Target, acyl carrier protein from Actinomycetes: MDARFSDLIKSVAELPDSFTVLPEHDLKADLDIDSLRLIDVLLAVEDEFGVELEEDALARIETAGDLYVEIEKVAAA

Starting antibody Fv: VH: QVQLVQSGAEVKKPGASVKLSCKASGFTLRYAAVSWVRQAPGQGLEWMGEIRISNGNTNYAQKFQGRVTITADTSTSTAYMELSSLRSEDTAVYYCARALPDVYGGESEQLRYIIVSWGQGTLVTVSS VL: DIQMTQSPSSLSASVGDKVTITCHASQGINNDLAWYQQKPGKAPKPLIYAASTLHSGVPSRFSGGGSGADYTLTISSLQPEDFATYYCQQYDSYPLTFGQGTKVEIK

Here is the predicted structure of the unmutated complex.
Amino acid sequence: MDARFSDLIKSVAELPDSFTVLPEHDLKADLDIDSLRLIDVLLAVEDEFGVELEEDALARIETAGDLYVEIEKVAAA
Amino acid sequence: QVQLVQSGAEVKKPGASVKLSCKASGFTLRYAAVSWVRQAPGQGLEWMGEIRISNGNTNYAQKFQGRVTITADTSTSTAYMELSSLRSEDTAVYYCARALPDVYGGESEQLRYIIVSWGQGTLVTVSS
Amino acid sequence: DIQMTQSPSSLSASVGDKVTITCHASQGINNDLAWYQQKPGKAPKPLIYAASTLHSGVPSRFSGGGSGADYTLTISSLQPEDFATYYCQQYDSYPLTFGQGTKVEIK
């Protein structure tokens, strides 16, 4: 995963810089990112990567890896 | 840092219309819905309707159906509420509110929206 | 329409008291319930969503509970700044509806 993405996750989740975000980390259960914090992550990611996710992409997101895949799909398009 | 800035107070006569604005400052309305909620003097909160920014879909309380129009301009991050055929009982403070979706439901058509911030309110006075 | 009924309509309490406000929905609302605090002349402030989840920056003396149709807001140790009117609101189905409010006064 891109370091910019991992840094945004840690910033919103208030995790230490030493924390390693893994693709299998569950956003809610492992990283304490509830629905409202997830929107903050999405906005920060969209700004940093210059992409816009559709609402239907939100339903496919459970892990940090899931979110990163959705970003890559839009960036490739 | 996140602010909803509403247009200024209005004084109207019965039968007139009013159009209020609600501008997002410091953030985009992306992913959001904008609700409009009013409060008559000394009274509780009354939901009027909302617009989903992603698709422009609106929902109105039945009481206001036919008199209220809620719109948004995504290029300026501004929502609007227009209320027509004003009466003295429409005298109230009108709030806009930013709502965000509960995304962990797994069903996009059943997204429910949670109010996370409120504008400062706009007093509309309707008097003869 | 889902009717939301708060109890009590008003109360007086001393600093340090435990205060409990209830909110009854006319049908089950699946924990899609929010609480707001409003001080005179100010916009409402979000306190709680999803029945029990505190918004960021809300003091831990506030807590939410309940399920189905019956919900509570608790202030574990009332502070002078907690003088306000409190509203519950369901967001389970349209139209969105608020309770009538509970005014909390400090003795």

The site is a hydrophobic, helical surface (Leu36, Leu38, Ile39, Leu43, Leu58) bordered by acidic residues (Asp34, Glu46, Asp47, Glu55, Asp56). Binder residues are marked VH or VL, unmarked numbered residues belong to the target, and numbering is sequential along each chain.

Every structure here, and every gain, loss or neutral effect, is a computational estimate rather than a measurement. Each mutant is made from and compared with the baseline, the best design so far.

Problem 1. What follows from VH p.Leu100His in CDR-H3 together with VL p.Tyr49Glu in the framework?

Solution. Predicted binding is weaker, and the baseline stays. VH Leu100 lay against Leu36 and Ile39, while VL Tyr49 touched Leu36 and hydrogen-bonded to Asp34. The mutant cannot be placed reliably. Reduced hydrophobic cover or repulsion from Asp34 could be responsible.

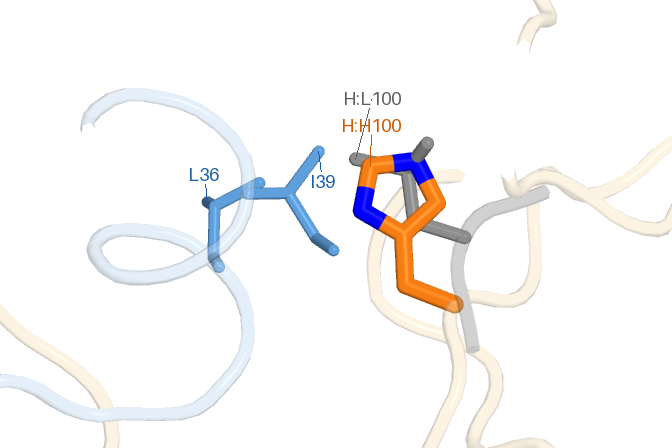
VH p.Leu100His near Leu36 and Ile39, with the old side chain gray, the new one orange and target residues blue. Throughout, dashed lines are the polar contacts of just the one model drawn; the description keeps to bonds found in a majority of the models.

Problem 2. How does VL p.Thr53Leu, in CDR-L2, fare?

Solution. The predicted effect is neutral, and the edit is not kept. Threonine only grazed Asp34, and leucine finds no lasting partner.

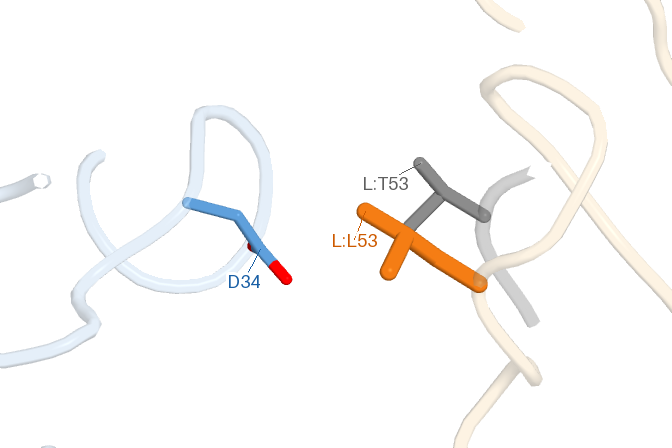
VL p.Thr53Leu beside Asp34.

Problem 3. What does VH p.Tyr31Ser/p.Val116Trp, in CDR-H1 and CDR-H3, do?

Solution. It brings a large predicted loss and is dropped. VH Tyr31 rested on Leu42, Leu43 and Leu58 and hydrogen-bonded to Glu46 and the Leu53 backbone, while VH Val116 met Leu36. Serine may be too short or tryptophan too bulky, but the mutant's pose is uncertain and neither edit is isolated.

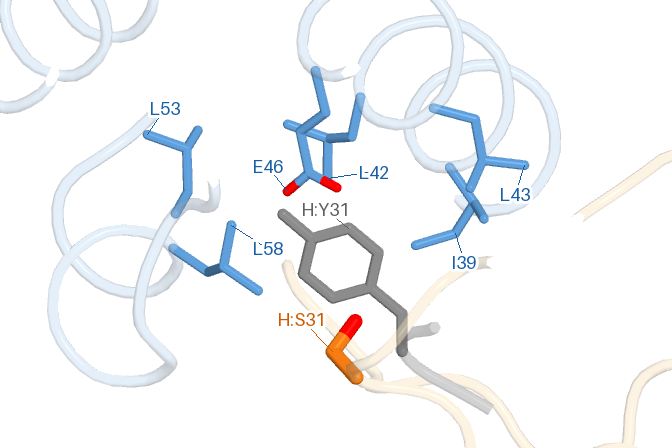
VH p.Tyr31Ser with Leu42, Leu43, Glu46, Leu53 and Leu58.

Problem 4. What happens with VH p.Tyr31Arg?

Solution. Predicted affinity rises, making this the baseline. Arginine keeps the contacts with Leu42, Leu43 and the Leu53 backbone, and replaces the hydrogen bond to Glu46 with a salt bridge. Elsewhere, VH Tyr104 gains a hydrogen bond to the Lys28 backbone, while those from VH Ser54 to Glu55 and VL Tyr49 to Asp34 disappear. Arginine probably suits this boundary because its stem can cover leucines while its tip pairs with an acid.

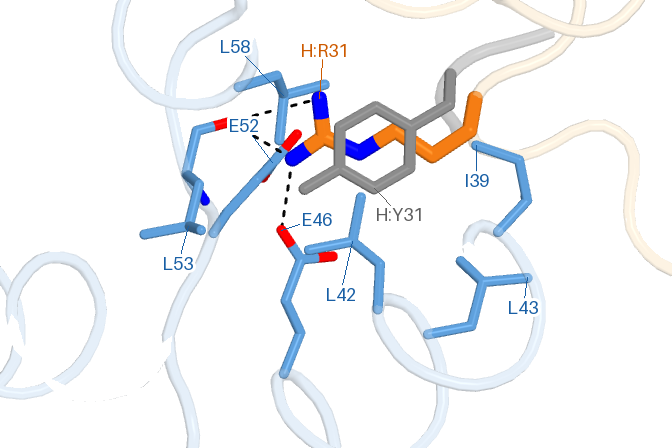
VH p.Tyr31Arg with Leu42, Leu43, Glu46 and Leu53.

Problem 5. What is the effect of VH p.Pro101Asp, in CDR-H3?

Solution. The predicted effect is negative, so proline stays. Its ring sat against Ile39. Aspartate gives up that contact and brings a negative charge near Glu55, which apparently outweighs a new hydrogen bond from its backbone to Ser35.

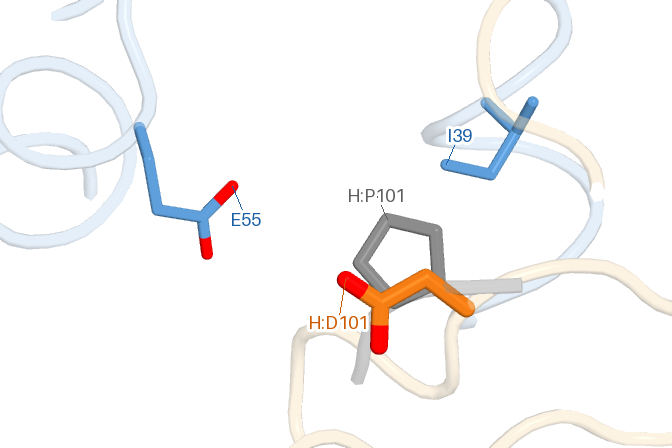
VH p.Pro101Asp with Ile39 and Glu55.

Problem 6. How does the CDR-H1 mutant VH p.Thr28Phe/p.Arg31Asn compare?

Solution. Predicted binding is far weaker, and neither edit is kept. VH Thr28 only brushed Leu43, whereas VH Arg31 paired with Glu46. Short, neutral asparagine cannot form that salt bridge, a plausible cause, though there is no dependable pose and phenylalanine may contribute.

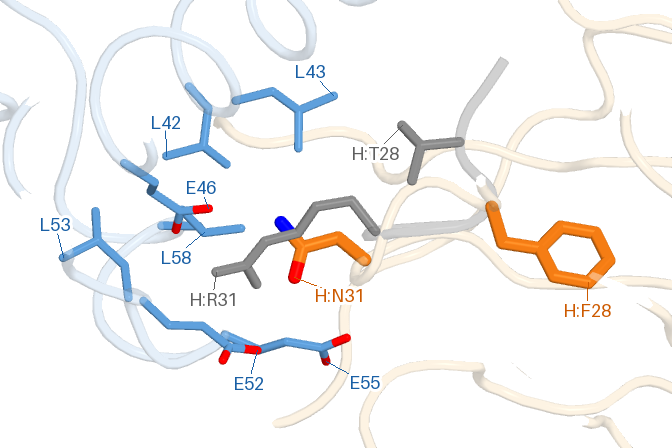
VH p.Thr28Phe/p.Arg31Asn laid onto the earlier design's pose, with Leu42, Leu43, Glu46 and Leu53.

Problem 7. What comes of VH p.Leu111Trp, in CDR-H3?

Solution. The result is a predicted gain, and the edit joins the baseline. Like leucine, tryptophan lies against Glu55 and Leu58, and its broader ring may cover them more fully. Other contacts shift too: VH Thr28 settles on Leu43 and VH Ser54 regains Glu55, while VH Asp102, VH Tyr104 and VH Tyr113 lose hydrogen bonds to Ser35, Lys28 and Glu55, respectively.

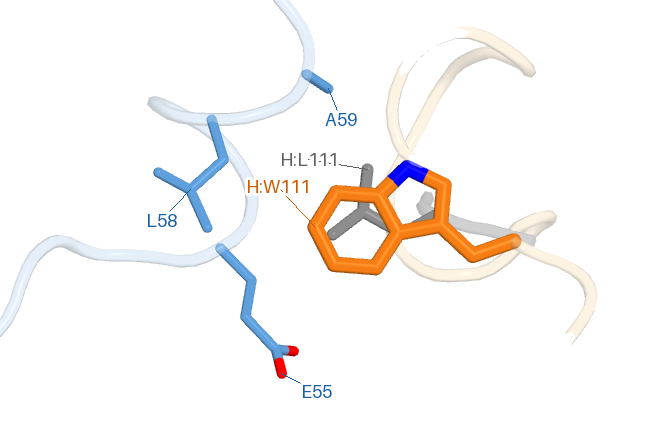
VH p.Leu111Trp with Glu55, Leu58 and Ala59.

Problem 8. What does VH p.Arg30Ile, in CDR-H1, do?

Solution. Predicted affinity falls, so arginine remains. It leaned on Leu43 and formed salt bridges with Glu46 and Asp47, whereas isoleucine makes no stable contact. This acidic edge seems to call for reach and positive charge.

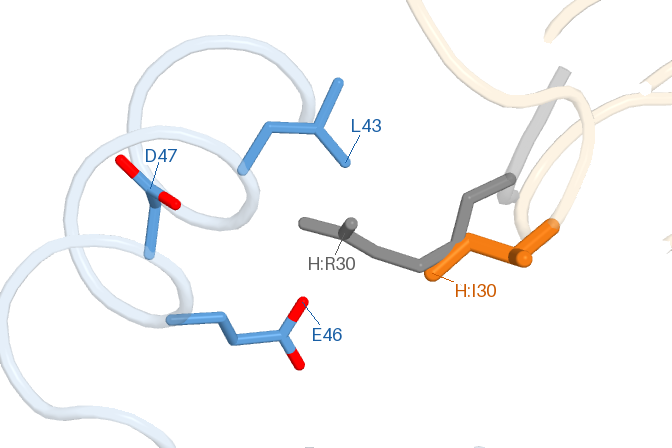
VH p.Arg30Ile with Leu43, Glu46 and Asp47.

Problem 9. How does VH p.Arg52Asn/p.Glu109Arg, in CDR-H2 and CDR-H3, fare?

Solution. Predicted affinity is lower, and the baseline stands. VH Arg52 formed a salt bridge with Glu55, which asparagine hardly reaches. VH position 109 has no persistent target contact with either side chain, so the lost bridge is the likelier cause, although the edits are not tested separately.

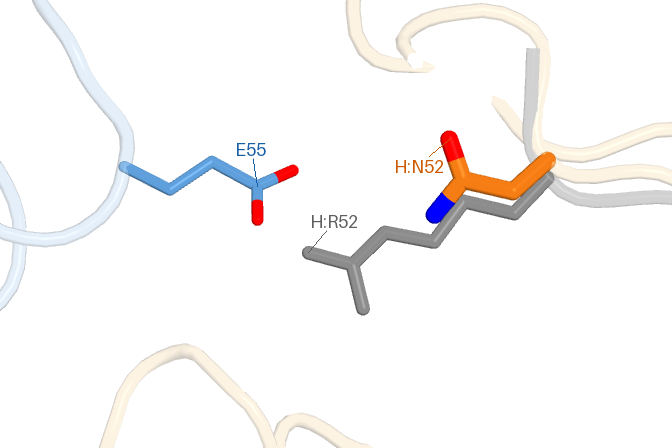
VH p.Arg52Asn beside Glu55.

Problem 10. What follows from VH p.Leu100Tyr/p.Ser108Pro, both in CDR-H3?

Solution. Predicted binding is stronger, and both edits enter the baseline. VH Tyr100 keeps leucine's contact with Ile39 but not with Leu36. VH Pro108 keeps serine's contact with Glu55 and adds Ala59. An aromatic face on Ile39, the added contact or a stiffer loop could each help, and this pair cannot tell them apart.

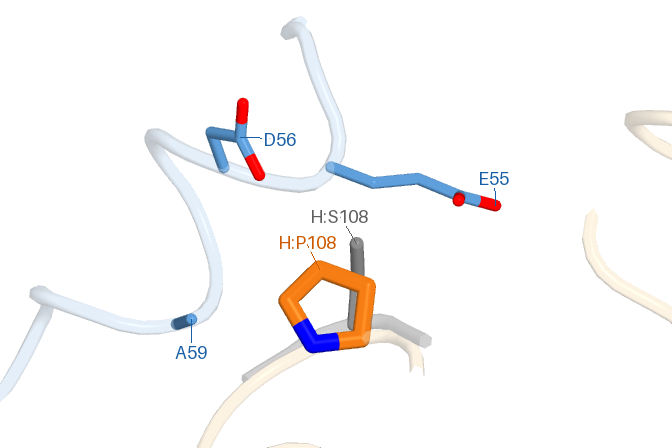
VH p.Ser108Pro with Glu55, Asp56 and Ala59.

Problem 11. What is the effect of VH p.Tyr104Arg, in CDR-H3?

Solution. It gives a predicted loss and is discarded. Tyrosine nestled among Lys28, Asp34, Ser35 and Leu38 and hydrogen-bonded to the Ile33 backbone. Arginine offers only a hydrogen bond from its own backbone to Ser35, and VH Val103 loses Leu38. Despite the target's acidity, the ring's fit appears to matter more here than charge.

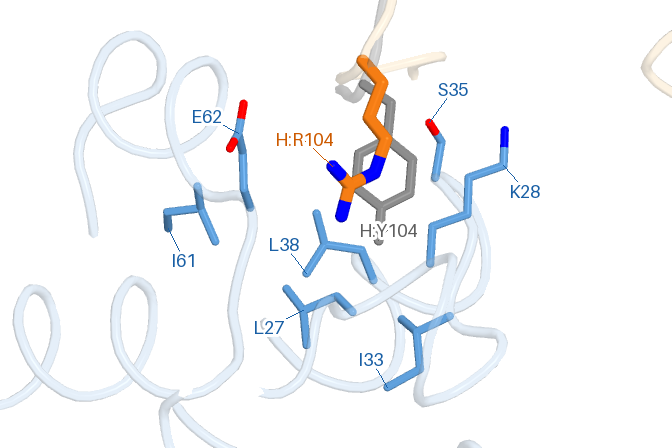
VH p.Tyr104Arg with Lys28, Ile33, Ser35 and Leu38.

Problem 12. What happens with the framework edit VL p.Tyr49Thr?

Solution. Predicted affinity is about the same, and the baseline stays. Tyrosine hydrogen-bonded to Asp34 and lay against it and Leu36, while threonine merely skims Leu36. Those contacts seem to add little, perhaps because water can satisfy Asp34 equally well.

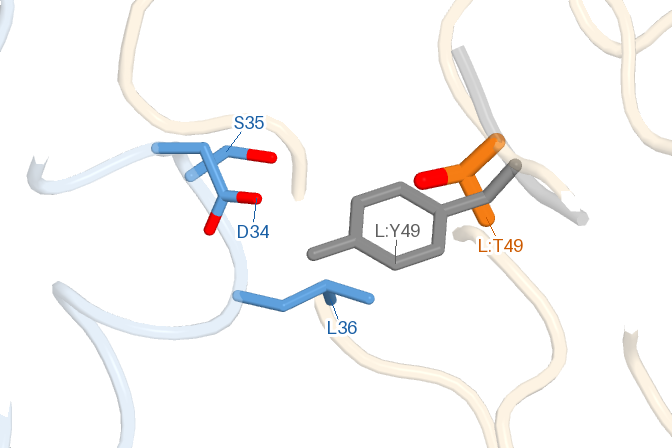
VL p.Tyr49Thr with Asp34, Ser35 and Leu36.

Problem 13. How does VH p.Pro101Trp compare?

Solution. Predicted affinity falls sharply, and proline is retained. Tryptophan keeps Ile39 and also reaches Leu42 and Leu58, but VH Trp111 loses Leu58 and VH Ile114 loses Leu36. The bulky ring may displace its neighbours. Since aspartate also brings a predicted loss here, proline may help shape the loop.

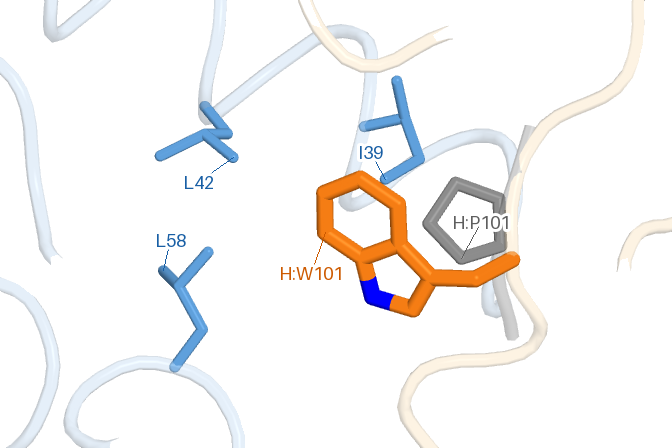
VH p.Pro101Trp with Ile39, Leu42 and Leu58.

Problem 14. What comes of VH p.Arg31Asp?

Solution. The predicted effect is strongly negative, and the edit is dropped. Arginine engaged Leu43, Glu46 and the Leu53 backbone. Now the binder shifts, leaving aspartate against Leu58 and near the like-charged Asp56. VH Arg30 and VH Arg52 lose their salt bridges as well, suggesting that this charge reversal unsettles the wider pairing with the acidic border.

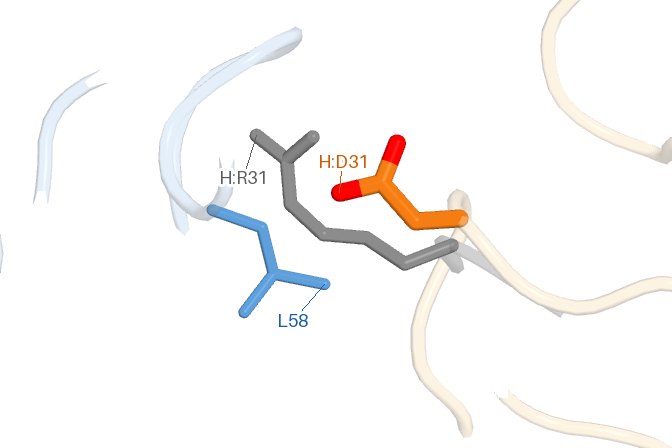
VH p.Arg31Asp near Leu58, with the old binder laid onto the new pose.

Problem 15. What does VH p.Pro108Lys do?

Solution. Predicted binding is essentially unchanged, so proline stays. Lysine still touches Glu55 and adds a salt bridge with Asp56, but both this position and VH Trp111 lose Ala59. The changes may cancel, or the bridge may be worth little in water.

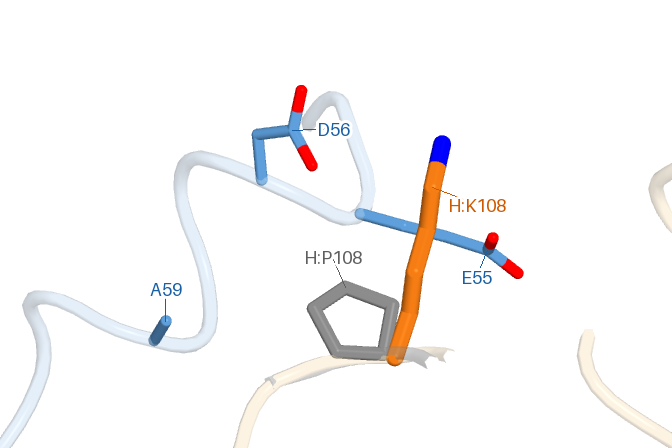
VH p.Pro108Lys with Glu55, Asp56 and Ala59.

Problem 16. How does VH p.Pro108Ala fare?

Solution. The predicted effect is neutral, leaving the baseline as it is. Alanine retains Glu55 without reaching Ala59, so neither that contact nor proline's rigidity appears essential here.

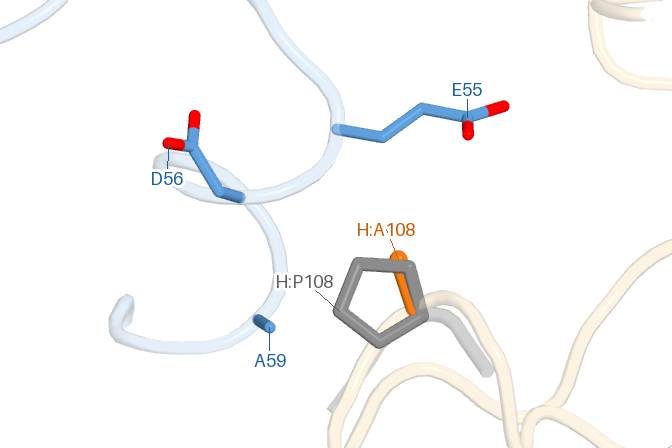
VH p.Pro108Ala with Glu55, Asp56 and Ala59.

Problem 17. What is the effect of VH p.Tyr100Asn?

Solution. Predicted binding is weaker, and tyrosine remains. Both side chains touch Ile39, so the contacts alone do not explain the difference. A small polar amide is presumably a poorer cover for isoleucine than an aromatic ring.

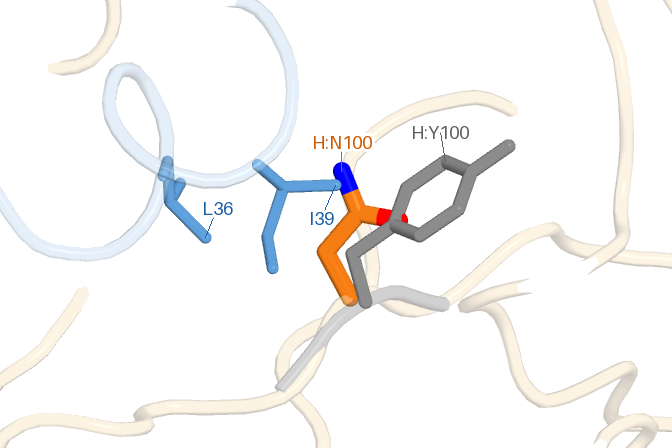
VH p.Tyr100Asn with Leu36 and Ile39.

Problem 18. What happens with VL p.Thr53His?

Solution. Predicted affinity holds roughly level, and the edit is not adopted. Histidine rests against Asp34, which threonine only grazed, but fuller contact here seems to bring no advantage.

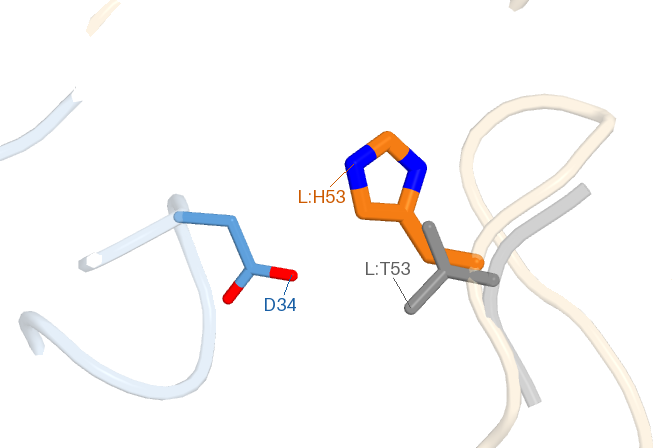
VL p.Thr53His beside Asp34.

The best design carries VH p.Tyr31Arg/p.Leu100Tyr/p.Ser108Pro/p.Leu111Trp with VL unchanged. Its interface is modelled with confidence, and its predicted binding is far stronger than that of the starting design.

Its sequence: VH: QVQLVQSGAEVKKPGASVKLSCKASGFTLRRAAVSWVRQAPGQGLEWMGEIRISNGNTNYAQKFQGRVTITADTSTSTAYMELSSLRSEDTAVYYCARAYPDVYGGEPEQWRYIIVSWGQGTLVTVSS VL: DIQMTQSPSSLSASVGDKVTITCHASQGINNDLAWYQQKPGKAPKPLIYAASTLHSGVPSRFSGGGSGADYTLTISSLQPEDFATYYCQQYDSYPLTFGQGTKVEIK

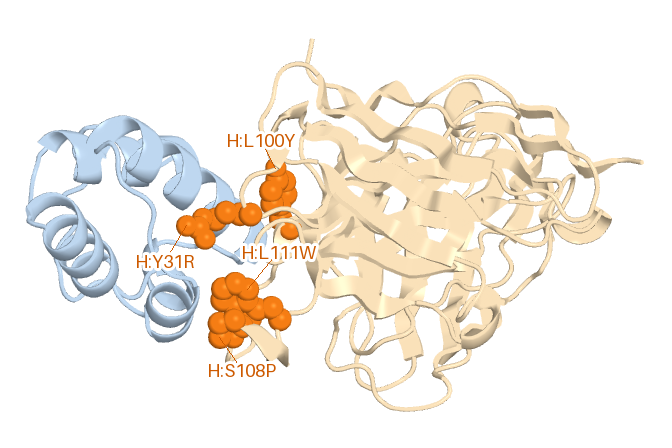
The whole final complex, with the target pale blue, the binder pale orange and side chains that differ from the start as orange spheres.

Against this target, the predictions favor long, positive side chains along the acidic border: VH Arg30 facing Glu46 and Asp47, VH Arg31 facing Glu46, and probably VH Arg52 facing Glu55. Across the hydrophobic surface they favor well-fitted rings from CDR-H3: VH Tyr100 and compact VH Pro101 on Ile39, VH Tyr104 by Leu38 and the Ile33 backbone, and VH Trp111 on Leu58 and Glu55.

There is more latitude at VH position 108, where proline, lysine and alanine fare alike, and at VL position 53, while VL position 49 tolerates threonine. The predictions disfavor acidic residues at VH positions 31 and 101, a bulky ring at VH position 101, and a small polar residue at VH position 100. They also weigh against trading VH Arg30 for a short hydrophobic side chain or VH Tyr104 for arginine: charge and bulk are favored only where they match the local surface and leave the main contacts in place.